User: The target is a bacterial DinB family protein: MIDKQMVLDSMLKEIHAIRHLASKVPAGFESYRPGEKQRSMIELLRYLTYCGISGLKAGLSGNWDIGKSLAEGAAKLSLAEIPAALDRQASELKGLFAAIAPDDLSKKMIQRPGQEALPLGRFILDSGFKYLPSYKMQLFLYLKQSGQQSLNSSNLWRGEDPKPN

The starting binder is a nanobody: QVQLVESGGGLVQAGDSLRLSCAASGRNSSISASGWFRQAPGKERERVASISLTDDRTDYADSVKGRFTISRDNAKRTLYLQMNTLKPEDTAVYYCAAMLSGGRFYWGQGTQVTVSS

Folding the sequences together gives this model.
């Protein structure tokens, strides 16, 4: 049985680390992109403000257009607004998980159009949680490739600057 | 293609000041942001200061706030780093960096700054 609180806590830790990494973006460098057809750093940061909750909102409501609305709402966020938007996702995740009954994790089925139905517990992992560490790693690599080579596992996993020594 | 050339490095004593310059050359480049980075012996390259050329936002590493000032001269396509109250831990090769409007990033060759106690 998947413990919903354990999943939520893991998602919140990812958001904490993402928030820390966002603080490392130098002024003006949010326009960095590694290639023409890849997101810029600011586009990636905007996505990180909703990528963890988007699928969960869609699946629980049955409204699979929610992702478009979230993307539109994030599209104009400045670098300075990213931390507050990350905090809003964290707060909304807490509320969303509080409303999920423990039995629902195994008994409630979620079906993304064109795909097989999944138990809610698996759906949370596959369509919510997985996006945070995946796109966090992309952000980390953008920061290193744009010059911040001293960032390491402390920044990525714990959301902290490396300890002295 | 953009070429970046740093100058103004040297050997100084703790408490001294230095001003680094970075001249951008090359044809028809649109620089949207610039910065200074440094690499101390045995360490990885780290951000020192950056400036957005579209709206003049700046930021600084905590270790240099209040001591270093980044500025620019648009007409000369030159970036500056005024370094005051230098400490031995500021010893590093200092690199200028420029980012073009398309997001591509270029480095200079670096200039050595050595601060003796």
């Amino acid at each position: 049985m998947i413990d919903k609180q354990m999943v939520l806590d893991s998602m919140l830790k990812e958001i904490h680390a993402i928030r820390h990494l966002a603080s490392k973006v130098p002024a003006g460098f949010e326009s960095y992109r590694p290639g023409e057809k890849q997101r810029s750093m600011i586009e990636l940061l905007r996505y990180l403000t909703y990528c963890g909750i988007s699928g969960l909102k869609a699946g629980l409501s049955g409204n699979w257009d929610i992702g478009k609305s979230l993307a539109e709402g994030a599209a104009k966020l400045s670098l300075a607004e990213i931390p507050a938007a990350l905090d809003r996702q964290a707060s909304e995740l807490k509320g969303l998980f509080a409303a999920i009954a423990p039995d629902d994790l195994s008994k409630k089925m979620i079906q993304r159009p064109g795909q097989e139905a999944l138990p809610l517990g698996r759906f949370i992992l596959d369509s919510g949680f997985k996006y945070l560490p995946s796109y966090k790693m992309q952000l980390f690599l953008y920061l290193k490739q744009s010059g911040q080579q001293s960032l390491n596992s402390s920044n990525l996993w714990r959301g902290e600057d490396p300890k002295p020594n | 293609q953009v070429q970046l050339v740093e100058s103004g490095g040297g050997l100084v004593q703790a408490g001294d000041s230095l001003r680094l310059s970075c001249a951008a050359s090359g044809r028809n480049s649109s620089i949207s942001a610039s910065g200074w980075f440094r690499q101390a012996p045995g360490k990885e390259r780290e951000r020192v200061a950056s400036i957005s050329l579209t709206d003049d936002r700046t930021d600084y590493a905590d270790s240099v706030k209040g001591r270093f000032t980044i500025s620019r001269d648009n007409a000369k396509r030159t970036l500056y780093l005024q370094m005051n109250t230098l400490k031995p831990e500021d010893t590093a090769v200092y690199y200028c960096a420029a980012m073009l409007s398309g997001g591509r990033f270029y480095w200079g060759q670096g200039t050595q700054v050595t601060v003796s106690s």

How does it sit?

Model: I number each chain sequentially, without an antibody scheme. The nanobody surrounds the target's Phe29 with Ala33, Phe37, Ser50, Met99 and Phe105. Its CDR2 meets the target's Pro26, Ala27 and Glu30, while its framework lies along a second loop, Gly147 to Ser150. All structures and binding changes here are computed predictions, not observations.

User: The first step is Arg57→Ile in CDR2, where the arginine forms a salt bridge with the target's Glu30. What happens?

Model: The variant is a much poorer predicted binder, with no reliable placement on the target. Isoleucine cannot pair with a carboxylate, so the lost bridge is the likely cause. The start remains the baseline.

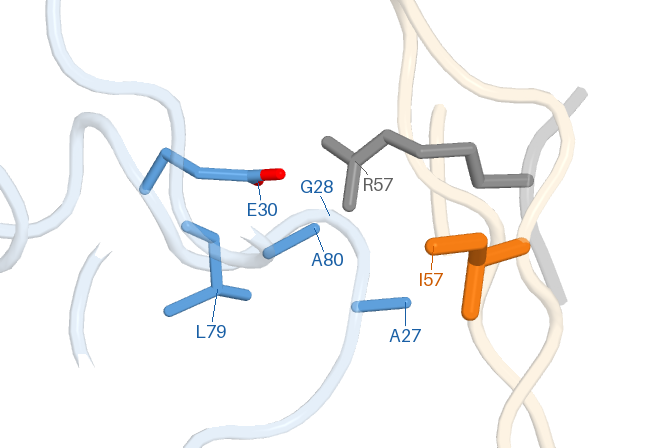
Arg57→Ile near the target's Ala27 and Glu30, with the old side chain gray, the new one orange and target residues blue. Throughout, dashed lines are the polar contacts of just the one model drawn; a bond that most other predictions lack is treated as absent in the text.

User: And Gly35→Leu? That CDR1 glycine only grazes the target's Phe29.

Model: It is a far poorer predicted binder. Leucine reaches the ring and binder Glu44 gains a backbone hydrogen bond to the target's Gln149, but binder Phe37 and Ser50 lose Phe29. The added bulk probably crowds the ring's seat.

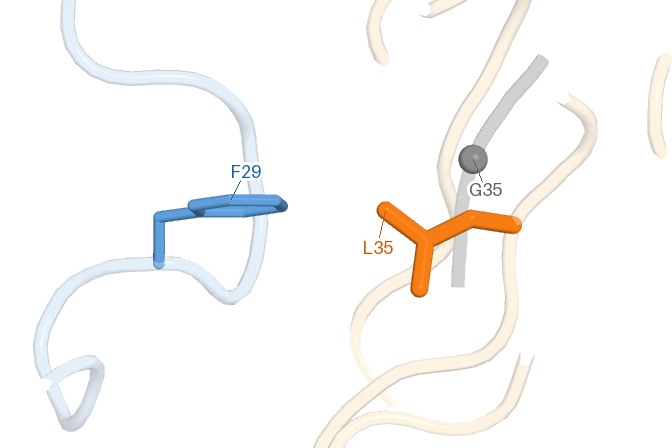
Gly35→Leu beside the target's Phe29.

User: What about Arg57→Ile, Thr58→Ile and Gly102→Ser together? Arg57 pairs with the target's Glu30, Thr58 brushes its Ala27, and Gly102 in CDR3 skims its Arg33.

Model: This is a much poorer predicted binder, and its position is uncertain. Arg57→Ile is damaging alone, so we learn little about its companions.

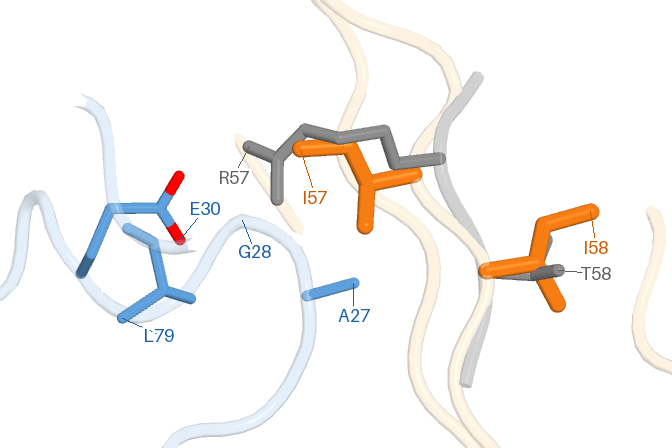
Arg57→Ile and Thr58→Ile overlaid on the baseline pose, near the target's Ala27 and Glu30.

User: Take Asp59→Asn with Gly103→Pro. Asp59 in CDR2 rests against the target's Pro26 and Ala27, hydrogen-bonding to the latter's backbone. Gly103 in CDR3 lightly touches the target's Ser31 to Arg33.

Model: The pair gives a far poorer predicted binder that finds no settled pose. Asparagine removes a charge and proline stiffens the loop; either could be responsible.

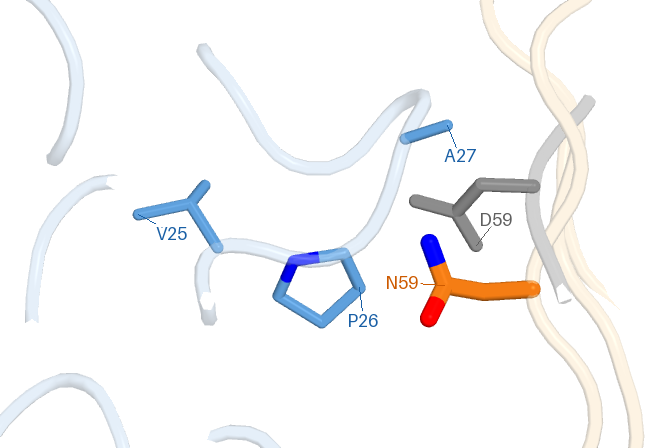
Asp59→Asn near the target's Pro26 and Ala27.

User: Suppose we combine Arg57→Tyr, Gly103→Asn and Phe105→Arg. That covers the bridge to the target's Glu30, the glycine near its Arg33, and a CDR3 ring against its Phe29 and Ser146.

Model: The result is a much poorer predicted binder, without a dependable pose. Losing the bridge may be enough, though a charge beside Phe29 could also hurt.

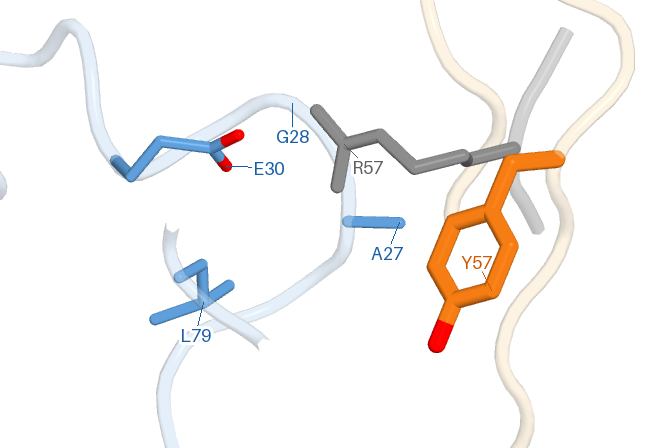
Arg57→Tyr overlaid on the baseline pose, near the target's Ala27 and Glu30.

User: How about Ser34→Met with Phe105→Leu? Ser34 in CDR1 hardly meets the target's Phe29, while Phe105 leans on both that ring and the target's Ser146.

Model: That is a better predicted binder and becomes the baseline. Met34 makes no lasting target contact and Leu105 just brushes the target's Tyr32, but binder Gly103 gains a backbone-to-backbone hydrogen bond with the target's Arg33. Perhaps CDR3 settles differently, though neither mutation can be credited alone.

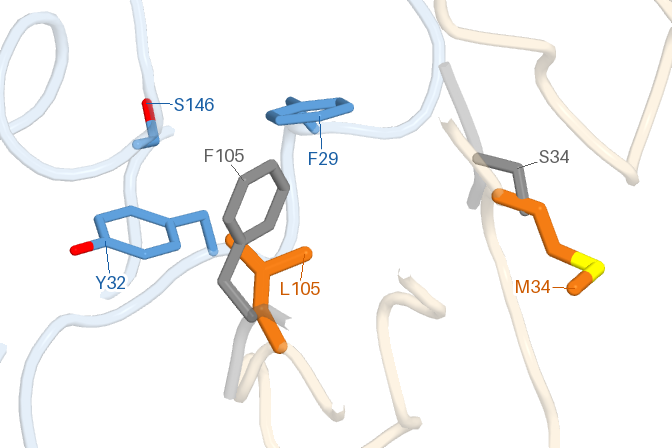
Phe105→Leu and Ser34→Met with the target's Phe29, Tyr32 and Ser146.

User: From there, consider Ser32→Gln, Met99→Phe and Gly103→Phe. Ser32 in CDR1 hydrogen-bonds to the target's Gly28 backbone, Met99 in CDR3 contacts its Phe29 and Tyr32, and Gly103 bonds to its Arg33.

Model: They make a far poorer predicted binder, which cannot be placed reliably. Each side chain grows, so crowding is plausible, but its source is unclear.

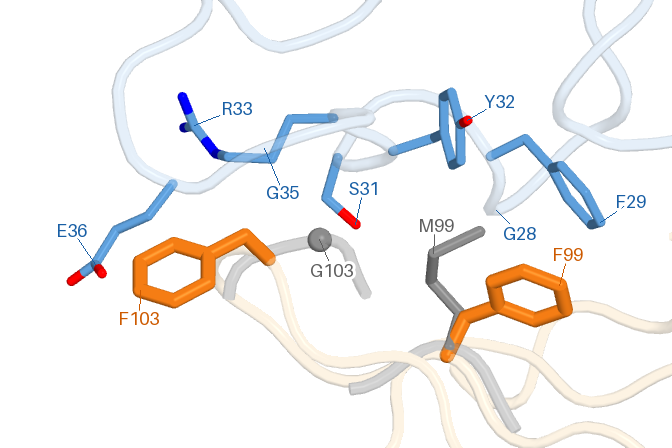
Gly103→Phe and Met99→Phe overlaid on the baseline pose, near the target's Phe29, Tyr32 and Arg33.

User: What of Ala33→Met with Gly103→Asp? The CDR1 alanine sits against the target's Gly28 and Phe29, and the glycine bonds to its Arg33 backbone.

Model: This variant is a much poorer predicted binder, with an unresolved pose. Methionine may not fit so near the target loop, or aspartate may disturb the backbone bond.

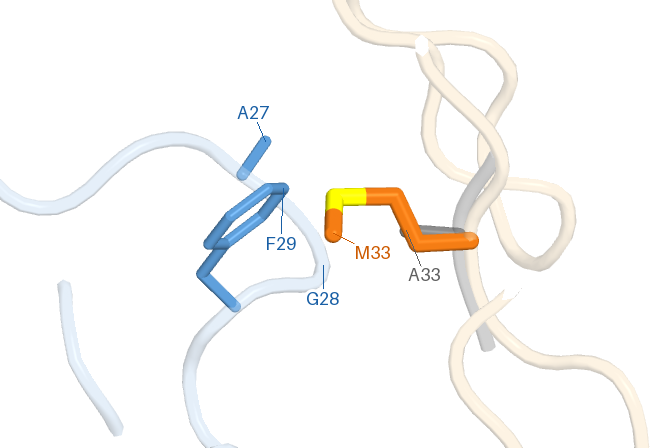
Ala33→Met overlaid on the baseline pose, beside the target's Gly28 and Phe29.

User: And Asp59→Tyr with Gly103→Pro? In this baseline Asp59 touches the target's Pro26, and Gly103 bonds to its Arg33.

Model: We get a far poorer predicted binder. Tyr59 contacts and hydrogen-bonds to the target's Gln148, and binder Leu105 reaches the target's Phe29, but binder Phe37 loses that ring. Pro103 lies against Arg33 without the backbone bond. Proline lacks an amide hydrogen and restricts the backbone, which may contribute.

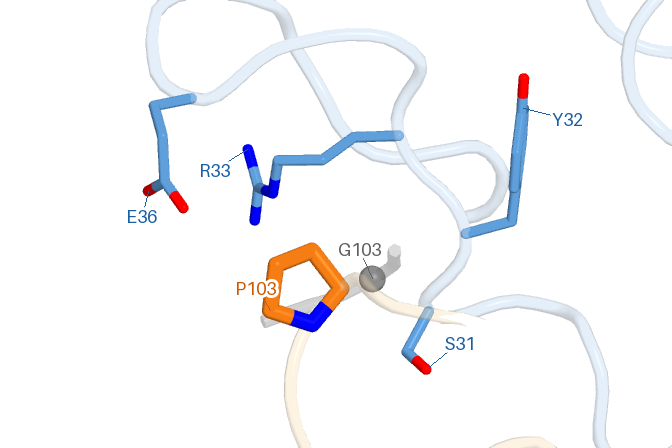
Gly103→Pro near the target's Tyr32 and Arg33.

User: What does Ser50→Arg do? This CDR2 serine lies against the target's Phe29.

Model: It yields a much poorer predicted binder with no trustworthy pose. A long, charged side chain probably has no room beside the ring.

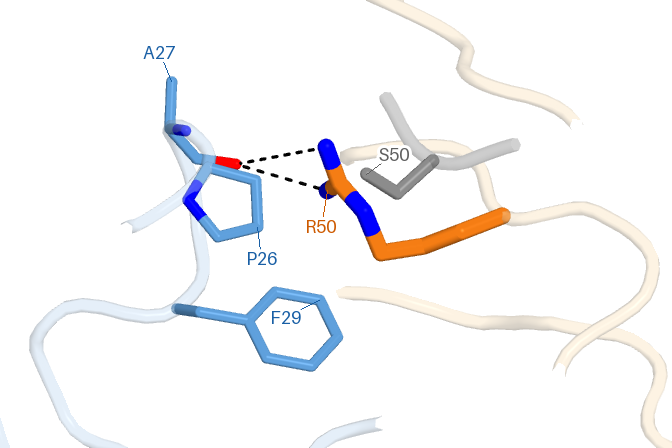
Ser50→Arg near the target's Pro26, Ala27 and Phe29.

User: Now Met99→Asn, where methionine contacts the target's Phe29 and Tyr32?

Model: The asparagine version is a better predicted binder, so it is carried forward. It keeps both aromatic neighbors and hydrogen-bonds to the target's Ser31, suggesting that a shorter, polar side chain suits this spot. The framework contacts shift too: binder Glu44 and Arg45 engage the target's Ser150 and Gln149 respectively, while binder Glu46 and Arg47 release its Gln149 and Gly147.

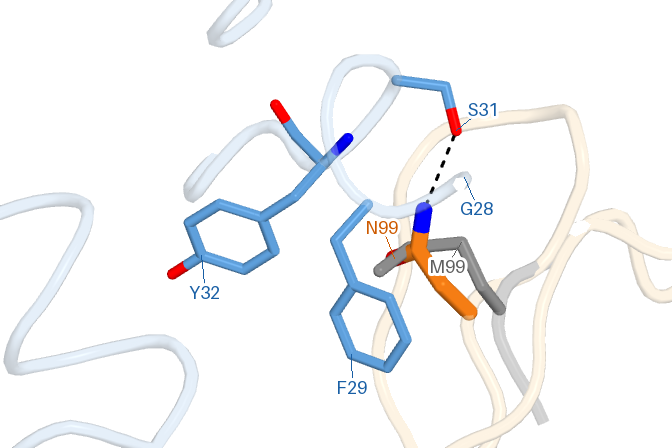
Met99→Asn among the target's Phe29, Ser31 and Tyr32.

User: Consider Ser50→Arg, Ser52→Asp and Ala97→Ser. Ser50 now touches the target's Pro26 and Phe29 and hydrogen-bonds to its Ala27 backbone. Ser52 in CDR2 grazes the target's Ala27 and Gly28, and Ala97 in CDR3 meets its Phe29.

Model: Together they give a far poorer predicted binder, lacking a clear pose. Ser50→Arg could account for that, as it does similar harm alone.

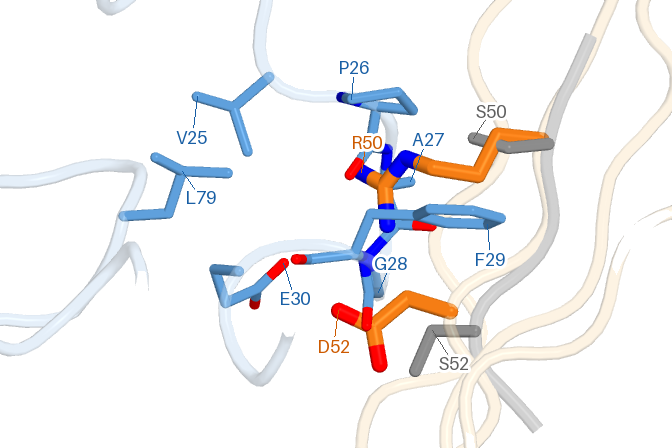
Ser50→Arg and Ser52→Asp overlaid on the baseline pose, along the target's Pro26 to Glu30.

User: What about Gly103→Arg alone, at the backbone bond to the target's Arg33?

Model: It is a poorer predicted binder. The bond disappears, leaving only slight contact with Arg33, and binder Ser50 and Ala97 lose the target's Pro26 and Phe29 respectively. The bond may need a backbone shape that glycine adopts most easily.

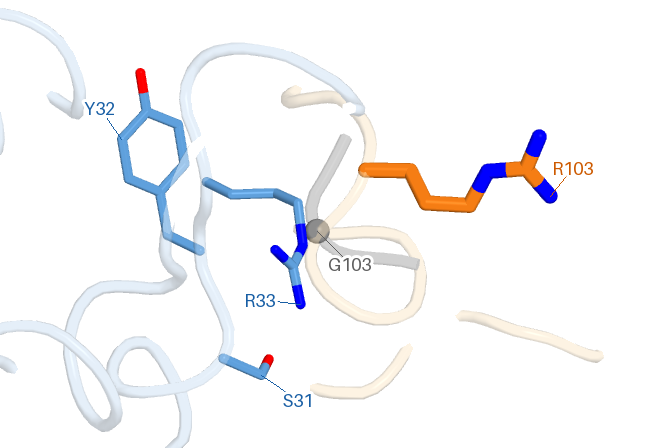
Gly103→Arg near the target's Ser31, Tyr32 and Arg33.

User: How do Ala33→Gly, Asn99→Thr and Gly102→Ser fare? Ala33 meets the target's Gly28 and Phe29. Asn99 touches its Phe29 and Tyr32 and bonds to its Ser31, while Gly102 skims its Arg33.

Model: The combination is a better predicted binder and is the new baseline. Gly33 forms a backbone-to-backbone hydrogen bond with the target's Gly28, and binder Ser32 bonds to that backbone too. Thr99 nestles against the target's Phe29, Ser31 and Tyr32, while binder Leu100's backbone now bonds to Ser31. Ser102 stays peripheral. Removing alanine's methyl may let the loops draw closer, but no mutation is isolated here.

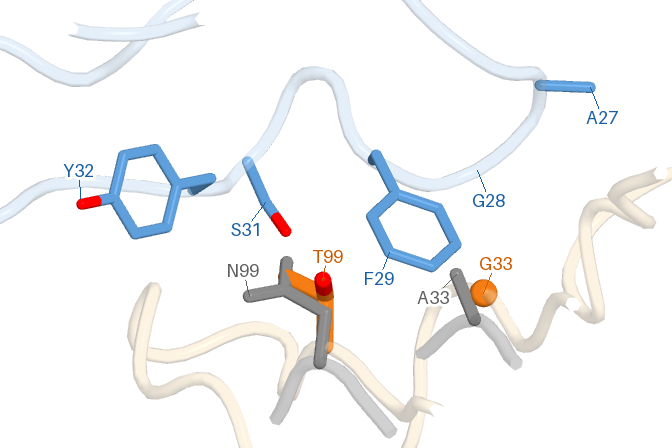
Asn99→Thr and Ala33→Gly near the target's Gly28, Phe29, Ser31 and Tyr32.

User: And Gly103→Ile, with the glycine still bonded to the target's Arg33?

Model: That is a much poorer predicted binder. Isoleucine only brushes the target's Arg33, Gly35 and Glu36, the bond is gone, and binder Thr99 loses the target's Ser31 and Tyr32. As with arginine, a side chain here seems to disturb the loop, and branching near the backbone may worsen it.

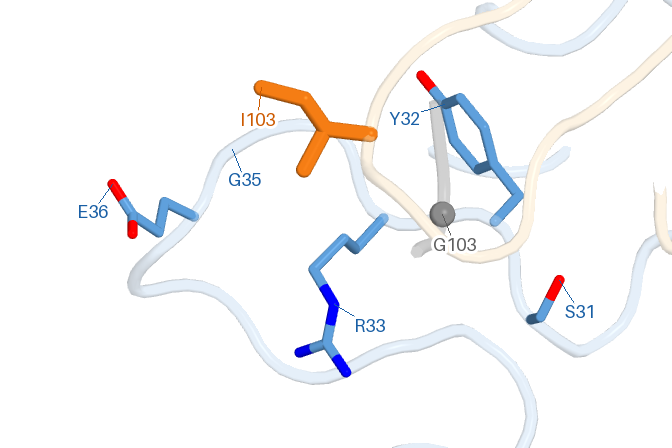
Gly103→Ile near the target's Arg33, Gly35 and Glu36.

User: What happens with Ser102→Arg? The serine makes only glancing contact with the target's Arg33.

Model: It is about as good a predicted binder as the baseline, which keeps serine. Arginine's contact is just as slight, so this position probably faces mostly solvent.

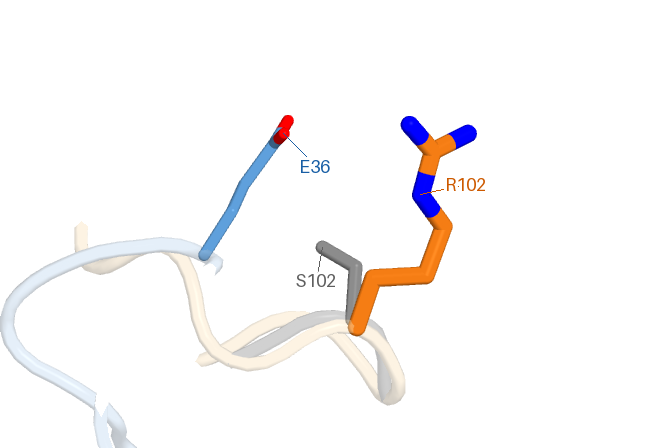
Ser102→Arg with the target's Glu36.

User: And Ala97→Arg, where alanine touches the target's Phe29?

Model: Here we have a far poorer predicted binder. Arginine keeps Phe29, reaches the target's Ser146 and hydrogen-bonds to its backbone, while binder Thr99 loses the target's Ser31. The contacts don't fully explain the drop; burying a charge beside the ring may be costly.

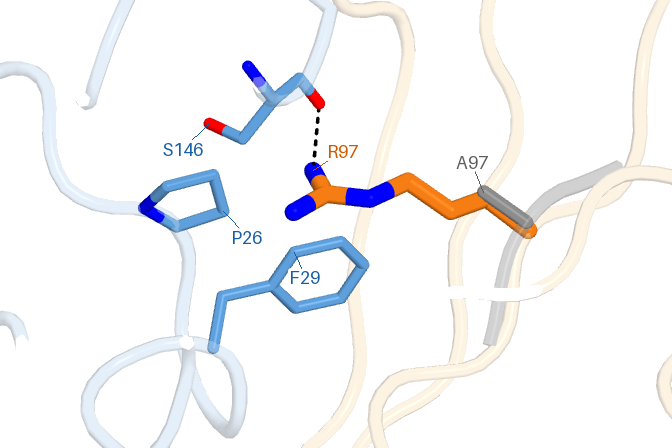
Ala97→Arg near the target's Phe29 and Ser146.

User: What about Gly33→Leu with Ser52→Leu? Gly33 bonds to the target's Gly28 backbone, and Ser52 rests against its Ala27.

Model: The variant is a much poorer predicted binder, with no convincing placement. Either leucine could push the target loop away, so the baseline stands.

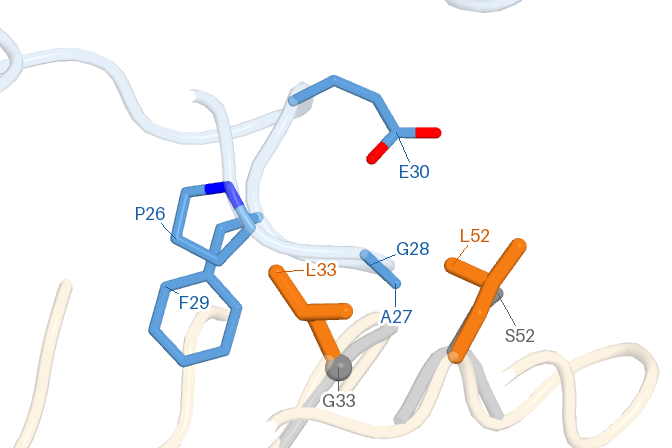
Gly33→Leu and Ser52→Leu overlaid on the baseline pose, near the target's Ala27, Gly28 and Phe29.

User: Which design comes out best, and what does this target want?

Model: The best carries Ala33→Gly, Ser34→Met, Met99→Thr, Gly102→Ser and Phe105→Leu. It is a far better predicted binder than the start, with a confidently modelled interface.

Its sequence is: QVQLVESGGGLVQAGDSLRLSCAASGRNSSISGMGWFRQAPGKERERVASISLTDDRTDYADSVKGRFTISRDNAKRTLYLQMNTLKPEDTAVYYCAATLSSGRLYWGQGTQVTVSS

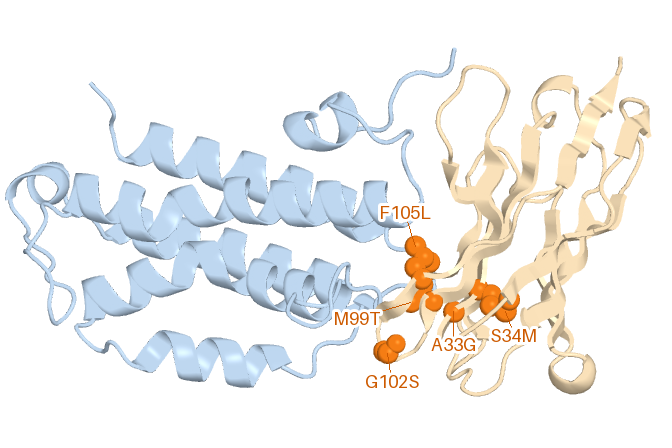
The final complex, with the target pale blue, the binder pale orange and side chains that differ from the start as orange spheres.

The predictions favor an uncrowded seat for the target's Phe29, lined by binder Phe37, Ser50, Ala97, Thr99 and Leu105. Binder positions 35, 50 and 97 do best small, and 99 suits a short, polar side chain near the target's Ser31.

Around that seat, they favor binder Arg57 paired with the target's Glu30, and close backbone hydrogen bonds from binder Gly33 to the target's Gly28 and from binder Gly103 to the target's Arg33. Binder Ser32, Ser50 and Asp59 also bond to this loop's backbone, though Ser32 and Asp59 are never changed alone. Framework residues Glu44, Arg45, Arg47 and Trp107 hold the target's Gly147 to Ser150, but their alternatives are untested. Binder position 102 appears tolerant.

The predictions argue against removing the salt bridge, replacing Gly103, or putting leucine at 35 or arginine at 50 or 97. Even when a larger side chain adds contacts, it can give a poorer predicted binder.